Side-chain swaps in a minibinder against a molluscan RNase H-like domain

The target, from a reverse transcriptase RNase H-like domain-containing protein of Mollusca: MTKKGKPNRLEWSESAEHAFQSLKQALVKFPILKLPDIGQMFILQTDASNRGIGAVLLQHSGNEKLPVAYAGRKLKESEQNYATIEKECLAIIWAVSKFQRYLYGAEFLLETDHKPLIYLHQAKVNNARLMRWALSLQPYRFRLMSIKGKENVGADSLSRI

The starting binder, 63 residues long: DSEEIRRRMRDIRAGLKGVYKALEEMDPDSEDAKEFRFLANQGEHVLEALQALEENGEVVVAF

Predicted starting complex, target first:
Amino acid sequence: MTKKGKPNRLEWSESAEHAFQSLKQALVKFPILKLPDIGQMFILQTDASNRGIGAVLLQHSGNEKLPVAYAGRKLKESEQNYATIEKECLAIIWAVSKFQRYLYGAEFLLETDHKPLIYLHQAKVNNARLMRWALSLQPYRFRLMSIKGKENVGADSLSRI
Amino acid sequence: DSEEIRRRMRDIRAGLKGVYKALEEMDPDSEDAKEFRFLANQGEHVLEALQALEENGEVVVAF
Repeated sequence: MTKKGKPNRLEWSESAEHAFQSLKQALVKFPILKLPDIGQMFILQTDASNRGIGAVLLQHSGNEKLPVAYAGRKLKESEQNYATIEKECLAIIWAVSKFQRYLYGAEFLLETDHKPLIYLHQAKVNNARLMRWALSLQPYRFRLMSIKGKENVGADSLSRI
Repeated sequence: DSEEIRRRMRDIRAGLKGVYKALEEMDPDSEDAKEFRFLANQGEHVLEALQALEENGEVVVAF
């Protein structure tokens, strides 16, 4: 008990450790973010659910991909009525906007469960909303890679907040 | 829901208070202080994101 004054060096160290672990525990559902390295390629993962959209921005650190940012939101009432593939398109265009300061000006890797951009390109001819979405992506350079749902756990989880 | 969000914010604020208090007694150039500041910065970002989630239904955590 340290109520009578400053702890000695050993007790101070234990009190500092307790404070550190307490904050770490309070953050348990939020992954510790790697500090972004602007010179290294970013990886953007996106996903959508019936009720939300989510995204994780990552970079390689050695043989692993580590998160540097993440975002998610609930779908608006009008958006909940979109087709599943349209919700996935929305997740992409929303995510690049949210992470613009990392993604603009350099090529990034876009990883997603489905191929919503093929749909977006084909469907925009007949849909003004999809055309505006397609145009919003034009300033960005990226490579598209399809990934499976089990590999997209972070973005999927954020879509379900 | 709103109540769980508020509870998490309270826990994070309490944790941040403890970490900042510990930092006051550390050598600011030490590796321990750097690690504590890094975790505190993570906590501040999450807290800001939870406030936005409560107000606007949106989470963004980024440097």

The binder's two helices cover a largely hydrophobic stretch of the target that includes Phe20, Leu23, Leu27 and Phe30. Its C-terminal strand pairs with the target strand running from Tyr70 to Lys74, and its tail rests near target Leu33 and Tyr102.

All structures and effects on binding are computed rather than measured. Each mutant is compared with its parent, the best design so far.

1. With histidine in place of Arg8, the binder is predicted to perform like the parent. This first-helix residue still touches target Lys29 but no longer holds a like charge beside it, suggesting that the repulsion costs little. Arg8 stays.

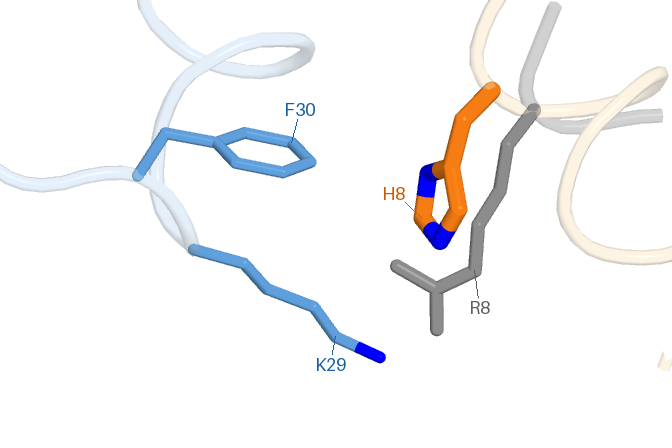
Histidine (orange) in place of Arg8 (gray), with target Lys29 and Phe30 (blue). The close-ups each come from a single predicted structure, whose polar contacts are dashed; the text counts only contacts that most of the models share.

2. Glutamate in place of Gln42, with tyrosine in place of Leu50, hurts predicted binding. In the second helix, Glu42 stays against target Ile32 but loses the hydrogen bond to the target's Leu33 backbone, while Tyr50 meets target Phe30 as leucine does. Glutamate's lack of a side-chain donor may matter, though neither swap is isolated. Both are dropped.

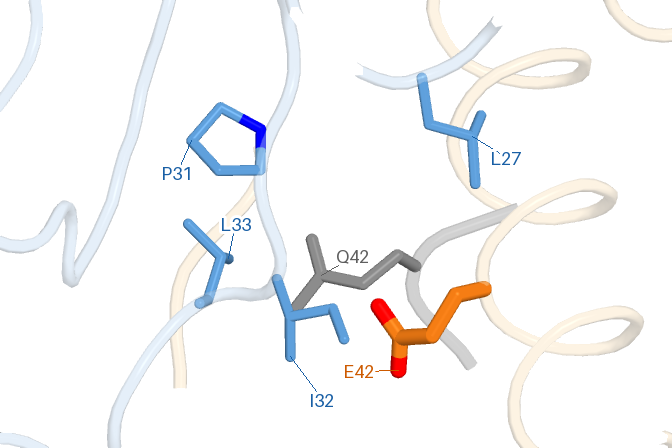
Glutamate in place of Gln42, with target Leu27, Pro31, Ile32 and Leu33.

3. Methionine in place of both Ile12 and Ala62 appears to impair modelled binding. Met12 keeps the first helix against target Ala26 and Leu27, and Met62 in the tail reaches beyond target Tyr102 to Phe99 and Arg101. These wider contacts do not explain the decline, and the parent stands.

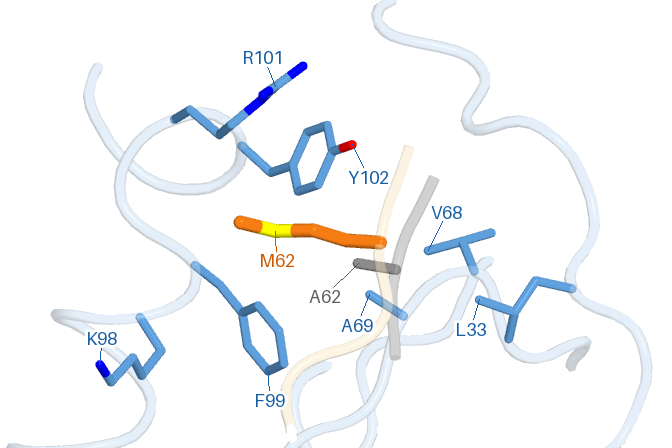
Methionine in place of Ala62, with target Phe99, Arg101 and Tyr102.

4. With glutamate in place of Ala22 and phenylalanine in place of Val59, the predicted grip is far tighter than before. Glu22 stays on target Ala16 and adds a hydrogen bond to Ser15. Phe59 retains the strand's backbone bond to target Gly72 and lays its ring against target Tyr70, Ala71, Gly72, Leu158 and Ile161. Covering this mostly nonpolar patch plausibly helps, although either swap could contribute. This mutant becomes the parent.

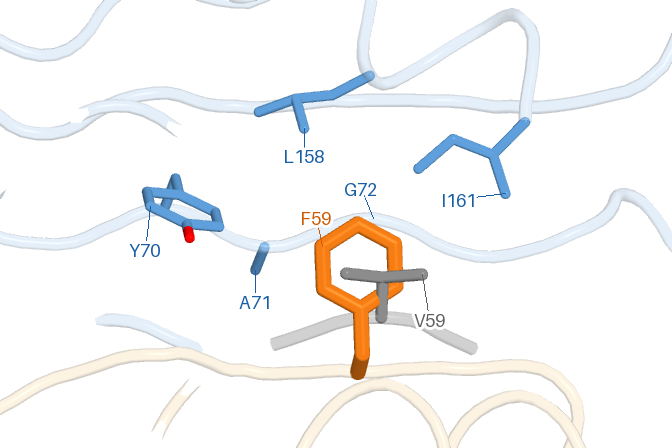
Phenylalanine in place of Val59, with target Tyr70, Ala71, Gly72, Leu158 and Ile161.

5. For leucine in place of Met26 and glutamine in place of Ala62, the computed verdict is unfavorable. Neither residue at loop position 26 touches the target consistently. Gln62 settles against target Tyr102, which alanine only grazes here, perhaps leaving a polar amide without a partner. Neither swap is kept.

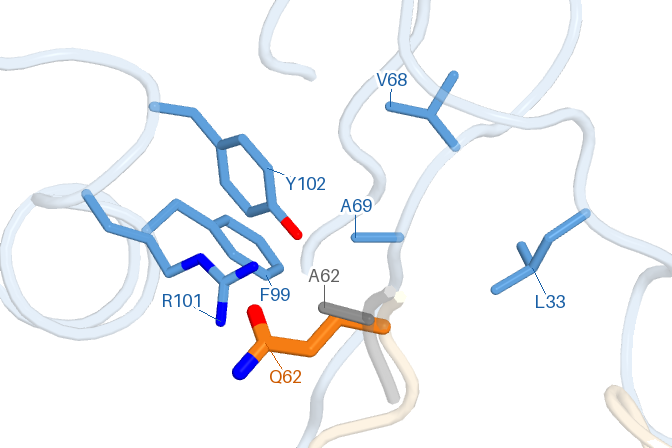
Glutamine in place of Ala62, with target Leu33, Arg101 and Tyr102.

6. With valine in place of Ala62 and leucine in place of Phe63, the binder is predicted to outperform the parent. Val62 touches the target only lightly, much as alanine does. Leu63 holds target Leu33, Lys34 and Leu35 but gives up Pro36 and the backbone hydrogen bonding to target Arg101 and Tyr102. The contacts leave the gain unexplained. Both swaps are carried forward.

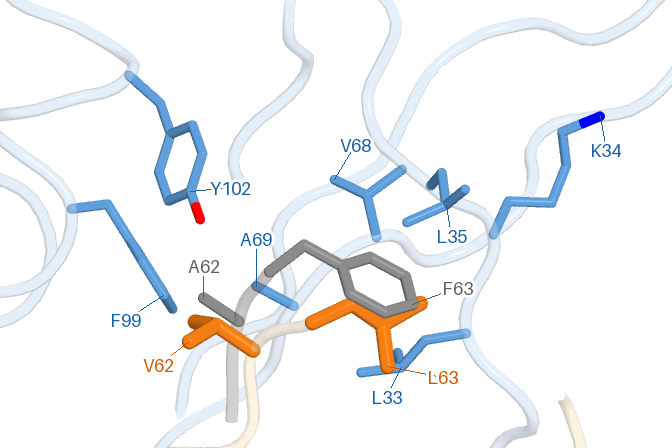
Leucine in place of Phe63 and valine in place of Ala62, with target Leu33, Lys34, Leu35 and Tyr102.

7. Tryptophan in place of Gly43, with threonine in place of Phe59, greatly hurts predicted binding. The mutant cannot be placed reliably, so its contacts are unknown. In the parent, which is retained, Gly43 just brushes target Leu27. Tryptophan might crowd that spot, and threonine is probably too small to cover the patch beneath Phe59.

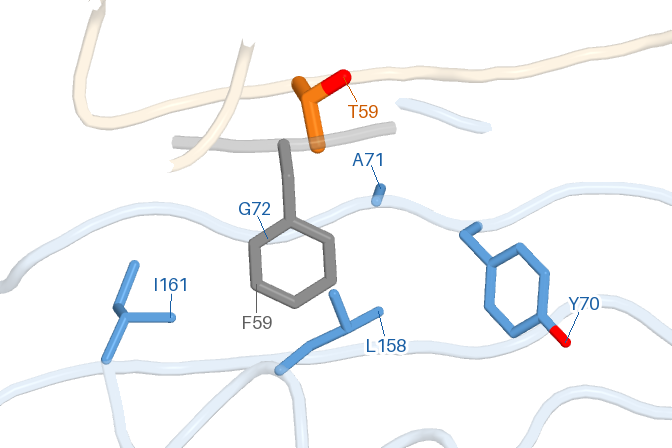
Threonine in place of Phe59, with target Tyr70, Gly72, Leu158 and Ile161.

8. Methionine in place of both Phe36 and Val46 appears to impair modelled binding severely. In the second helix, Met36 still meets target Trp12, Ala16 and Phe20, and Met46 adds target Tyr70 to Leu27 and Phe30. However, binder Asp32 loses its hydrogen bond to target Trp12, and binder Leu50 leaves target Phe30. The flexible side chains may seat the helix less well, and both are discarded.

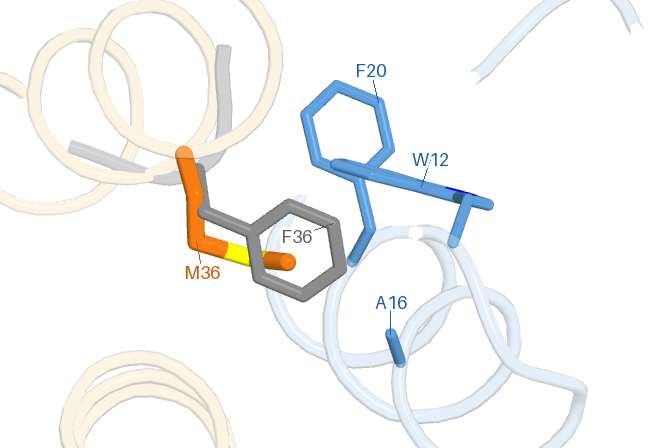
Methionine in place of Phe36, with target Trp12, Ala16 and Phe20.

9. With glutamine in place of Glu35 and leucine in place of Val61, the expected grip is looser than before. Gln35 loses target Trp12 and scarcely reaches Phe20. Leu61 keeps its backbone pairing with target Tyr70 and gains Phe30, but binder Val60 slips off target Ala71. Losses in either helix or strand could be responsible, and the parent stands.

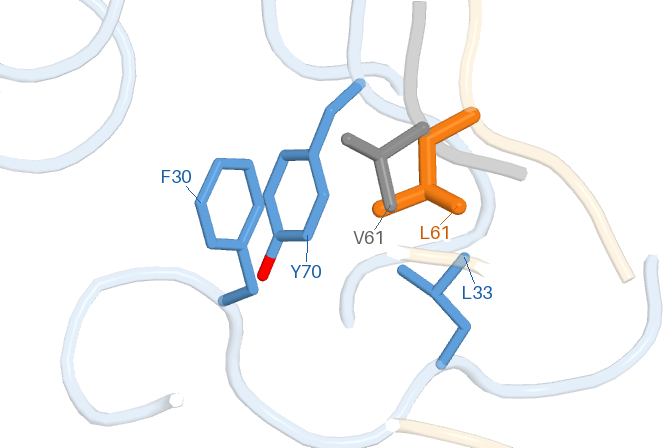
Leucine in place of Val61, with target Phe30, Leu33 and Tyr70.

10. For arginine in place of Gln42, the computed verdict is favorable. Arg42 trades glutamine's hydrogen bond to the target's Leu33 backbone for bonds to the backbone of Leu27 and Phe30, and lies along target Leu27 and Ile32. A long aliphatic stem ending in hydrogen-bond donors probably suits this mix of nonpolar side chains and backbone carbonyls. The swap joins the parent.

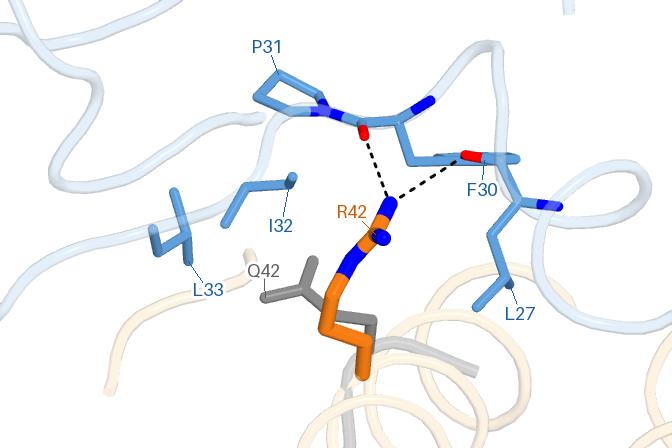
Arginine in place of Gln42, with target Leu27, Phe30, Ile32 and Leu33.

11. With leucine in place of Val19 and tryptophan in place of Phe59, the predicted grip loosens sharply. Leu19 in the first helix keeps target Ala19 but shifts from Leu23 to Phe20. Trp59 preserves phenylalanine's contacts and adds target Ile161. Either larger residue may fit poorly, though the contacts do not show which. Both are dropped.

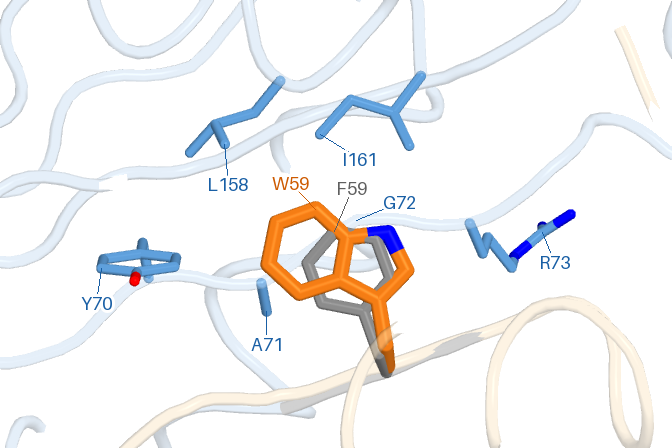
Tryptophan in place of Phe59, with target Tyr70, Gly72, Leu158 and Ile161.

12. With methionine in place of Glu58, the binder is predicted to underperform the parent. The strand residue still lies against target Arg73, but a neutral side chain cannot keep the salt bridge to target Lys98. That loss is the likely cause, since this swap comes alone. Glu58 stays.

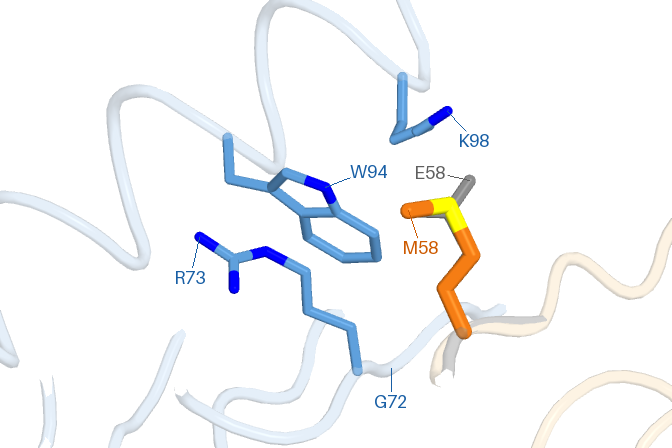
Methionine in place of Glu58, with target Arg73, Trp94 and Lys98.

13. Tyrosine in place of Arg42, with isoleucine in place of Leu50, greatly hurts predicted binding. Tyr42 spreads over target Phe30 through Leu33 and bonds to the backbone of Phe30 and Pro31, but abandons target Leu27. Ile50 still touches target Phe30. The ring may substitute poorly for arginine, or branched isoleucine may suit the helix less. Neither is kept.

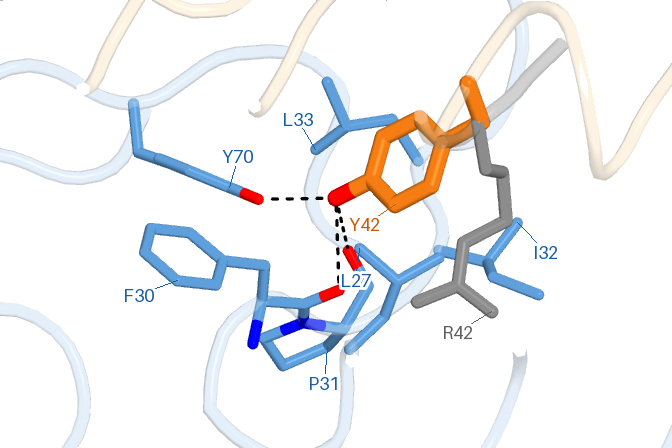
Tyrosine in place of Arg42, with target Leu27, Phe30, Pro31 and Ile32.

14. Phenylalanine in place of Leu39 appears to impair modelled binding severely. Leucine, on the second helix, sits among target Phe20, Leu23 and Lys24, whereas the ring misses Leu23. Both residues are hydrophobic, so shape probably decides the fit. Leu39 stays.

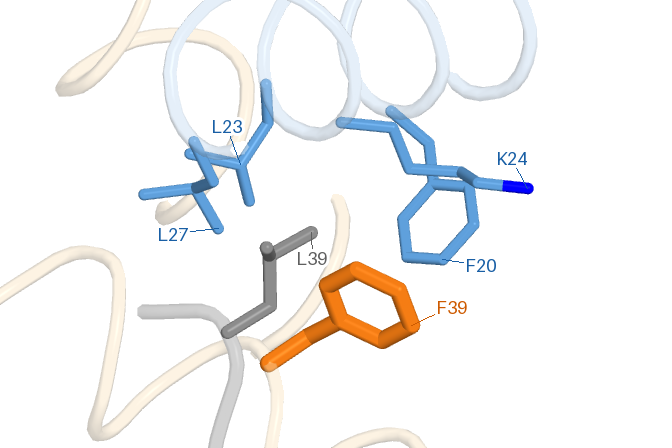
Phenylalanine in place of Leu39, with target Phe20, Leu23, Lys24 and Leu27.

15. With phenylalanine in place of Arg42 and serine in place of Ala52, the expected grip is far looser than before. Phe42 covers target Leu27 and Phe30 through Leu33 but cannot make arginine's hydrogen bonds. Binder position 52 has no lasting target contact either way, which points to those lost bonds, although serine could also weaken the helix. The parent stands.

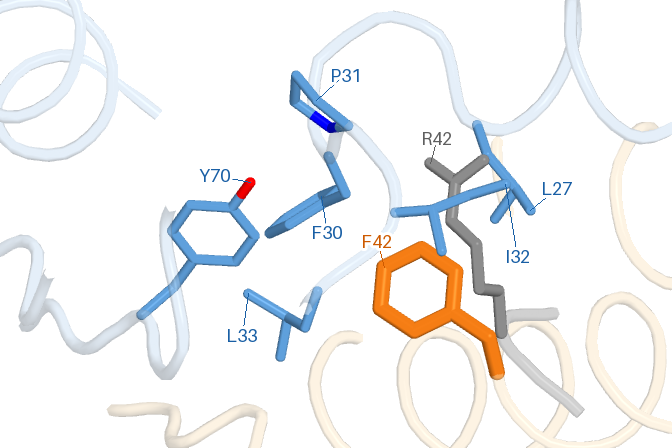
Phenylalanine in place of Arg42, with target Leu27, Phe30, Ile32 and Leu33.

16. For histidine in place of Asp1 and leucine in place of Phe36, the computed verdict is strongly unfavorable. The N-terminal His1 gains a hydrogen bond to target Arg51, while Leu36 keeps target Trp12 and Phe20 but loses Ala16. As in the Met36 mutant, binder Asp32 loses its bond to target Trp12, suggesting that the ring helps organize this region. Both swaps are discarded.

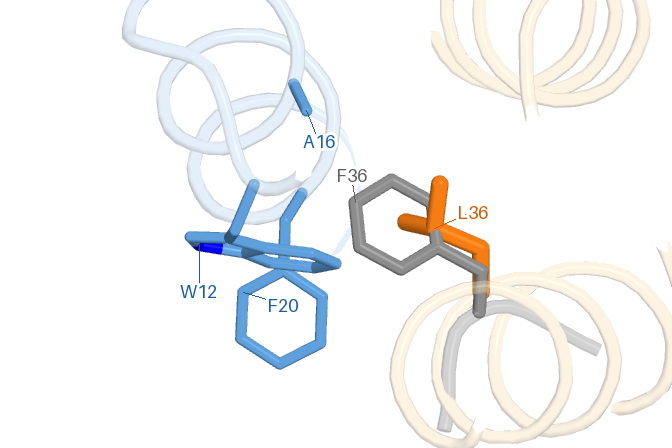
Leucine in place of Phe36, with target Trp12, Ala16 and Phe20.

17. With histidine in place of Phe59 and leucine in place of Val61, the predicted grip loosens sharply. No trustworthy bound arrangement emerges. In the retained parent, both strand residues lie against target Tyr70. Histidine may be too polar for this surface, but Leu61 also occurs in an earlier unfavorable mutant and could share the blame.

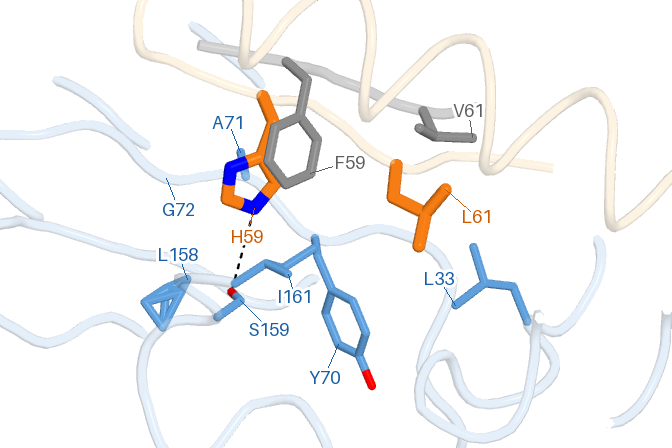
Histidine in place of Phe59 and leucine in place of Val61, with target Leu33, Tyr70, Gly72 and Leu158.

18. With methionine in place of Ser30 and valine in place of Leu63, the binder is predicted to underperform the parent. Met30, in the loop between the helices, merely brushes target Asn8. Val63 keeps target Leu33 and Leu35 but loses Lys34, so its shorter reach may contribute. Neither swap is kept.

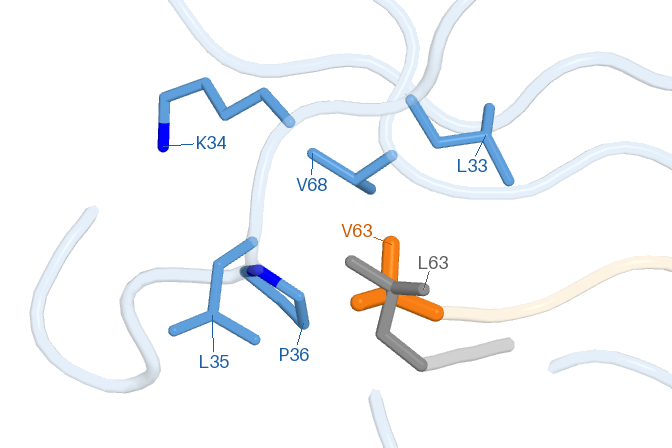
Valine in place of Leu63, with target Leu33, Lys34 and Leu35.

The best design overall is mutant 10, which carries Glu22, Arg42, Phe59, Val62 and Leu63. Its interface is modelled with confidence, and it is predicted to bind far better than the starting binder.

Its sequence: DSEEIRRRMRDIRAGLKGVYKELEEMDPDSEDAKEFRFLANRGEHVLEALQALEENGEFVVVL

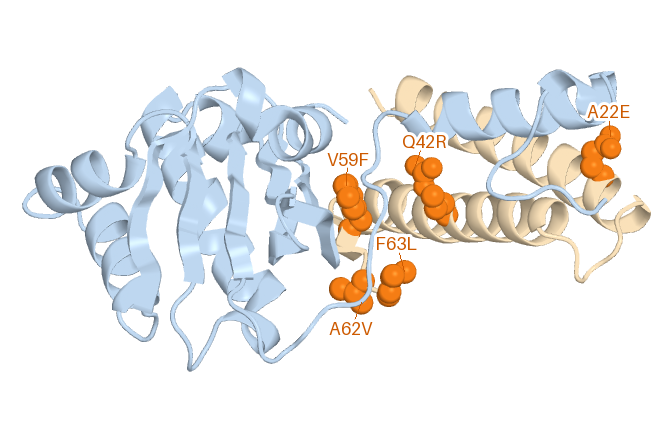
The final complex, with the target pale blue, the binder pale orange and side chains that differ from the start as orange spheres.

On the binder's second helix, the predictions favor an aromatic ring at position 36 against target Trp12, Ala16 and Phe20, leucine at 39 against target Leu23, and arginine at 42 to donate hydrogen bonds to the target backbone. On the paired strand, they favor an acidic residue at 58 for target Lys98, phenylalanine at 59 over target Tyr70 and Leu158, and a compact valine at 61. Binder Glu22 beside target Ser15 and an aliphatic Val62 and Leu63 complete the favored set. Of these preferences, only those at 39, 42 and 58 rest on single swaps.

The predictions discourage phenylalanine at binder position 39 and losing the charge at 58. Less directly, they argue against aromatic or acidic residues at 42, removing the ring at 36, bulk at 43, and polar or larger residues at 59. Touching more of the target does not by itself improve predicted binding, which seems to depend more on matching shape and pairing polar groups.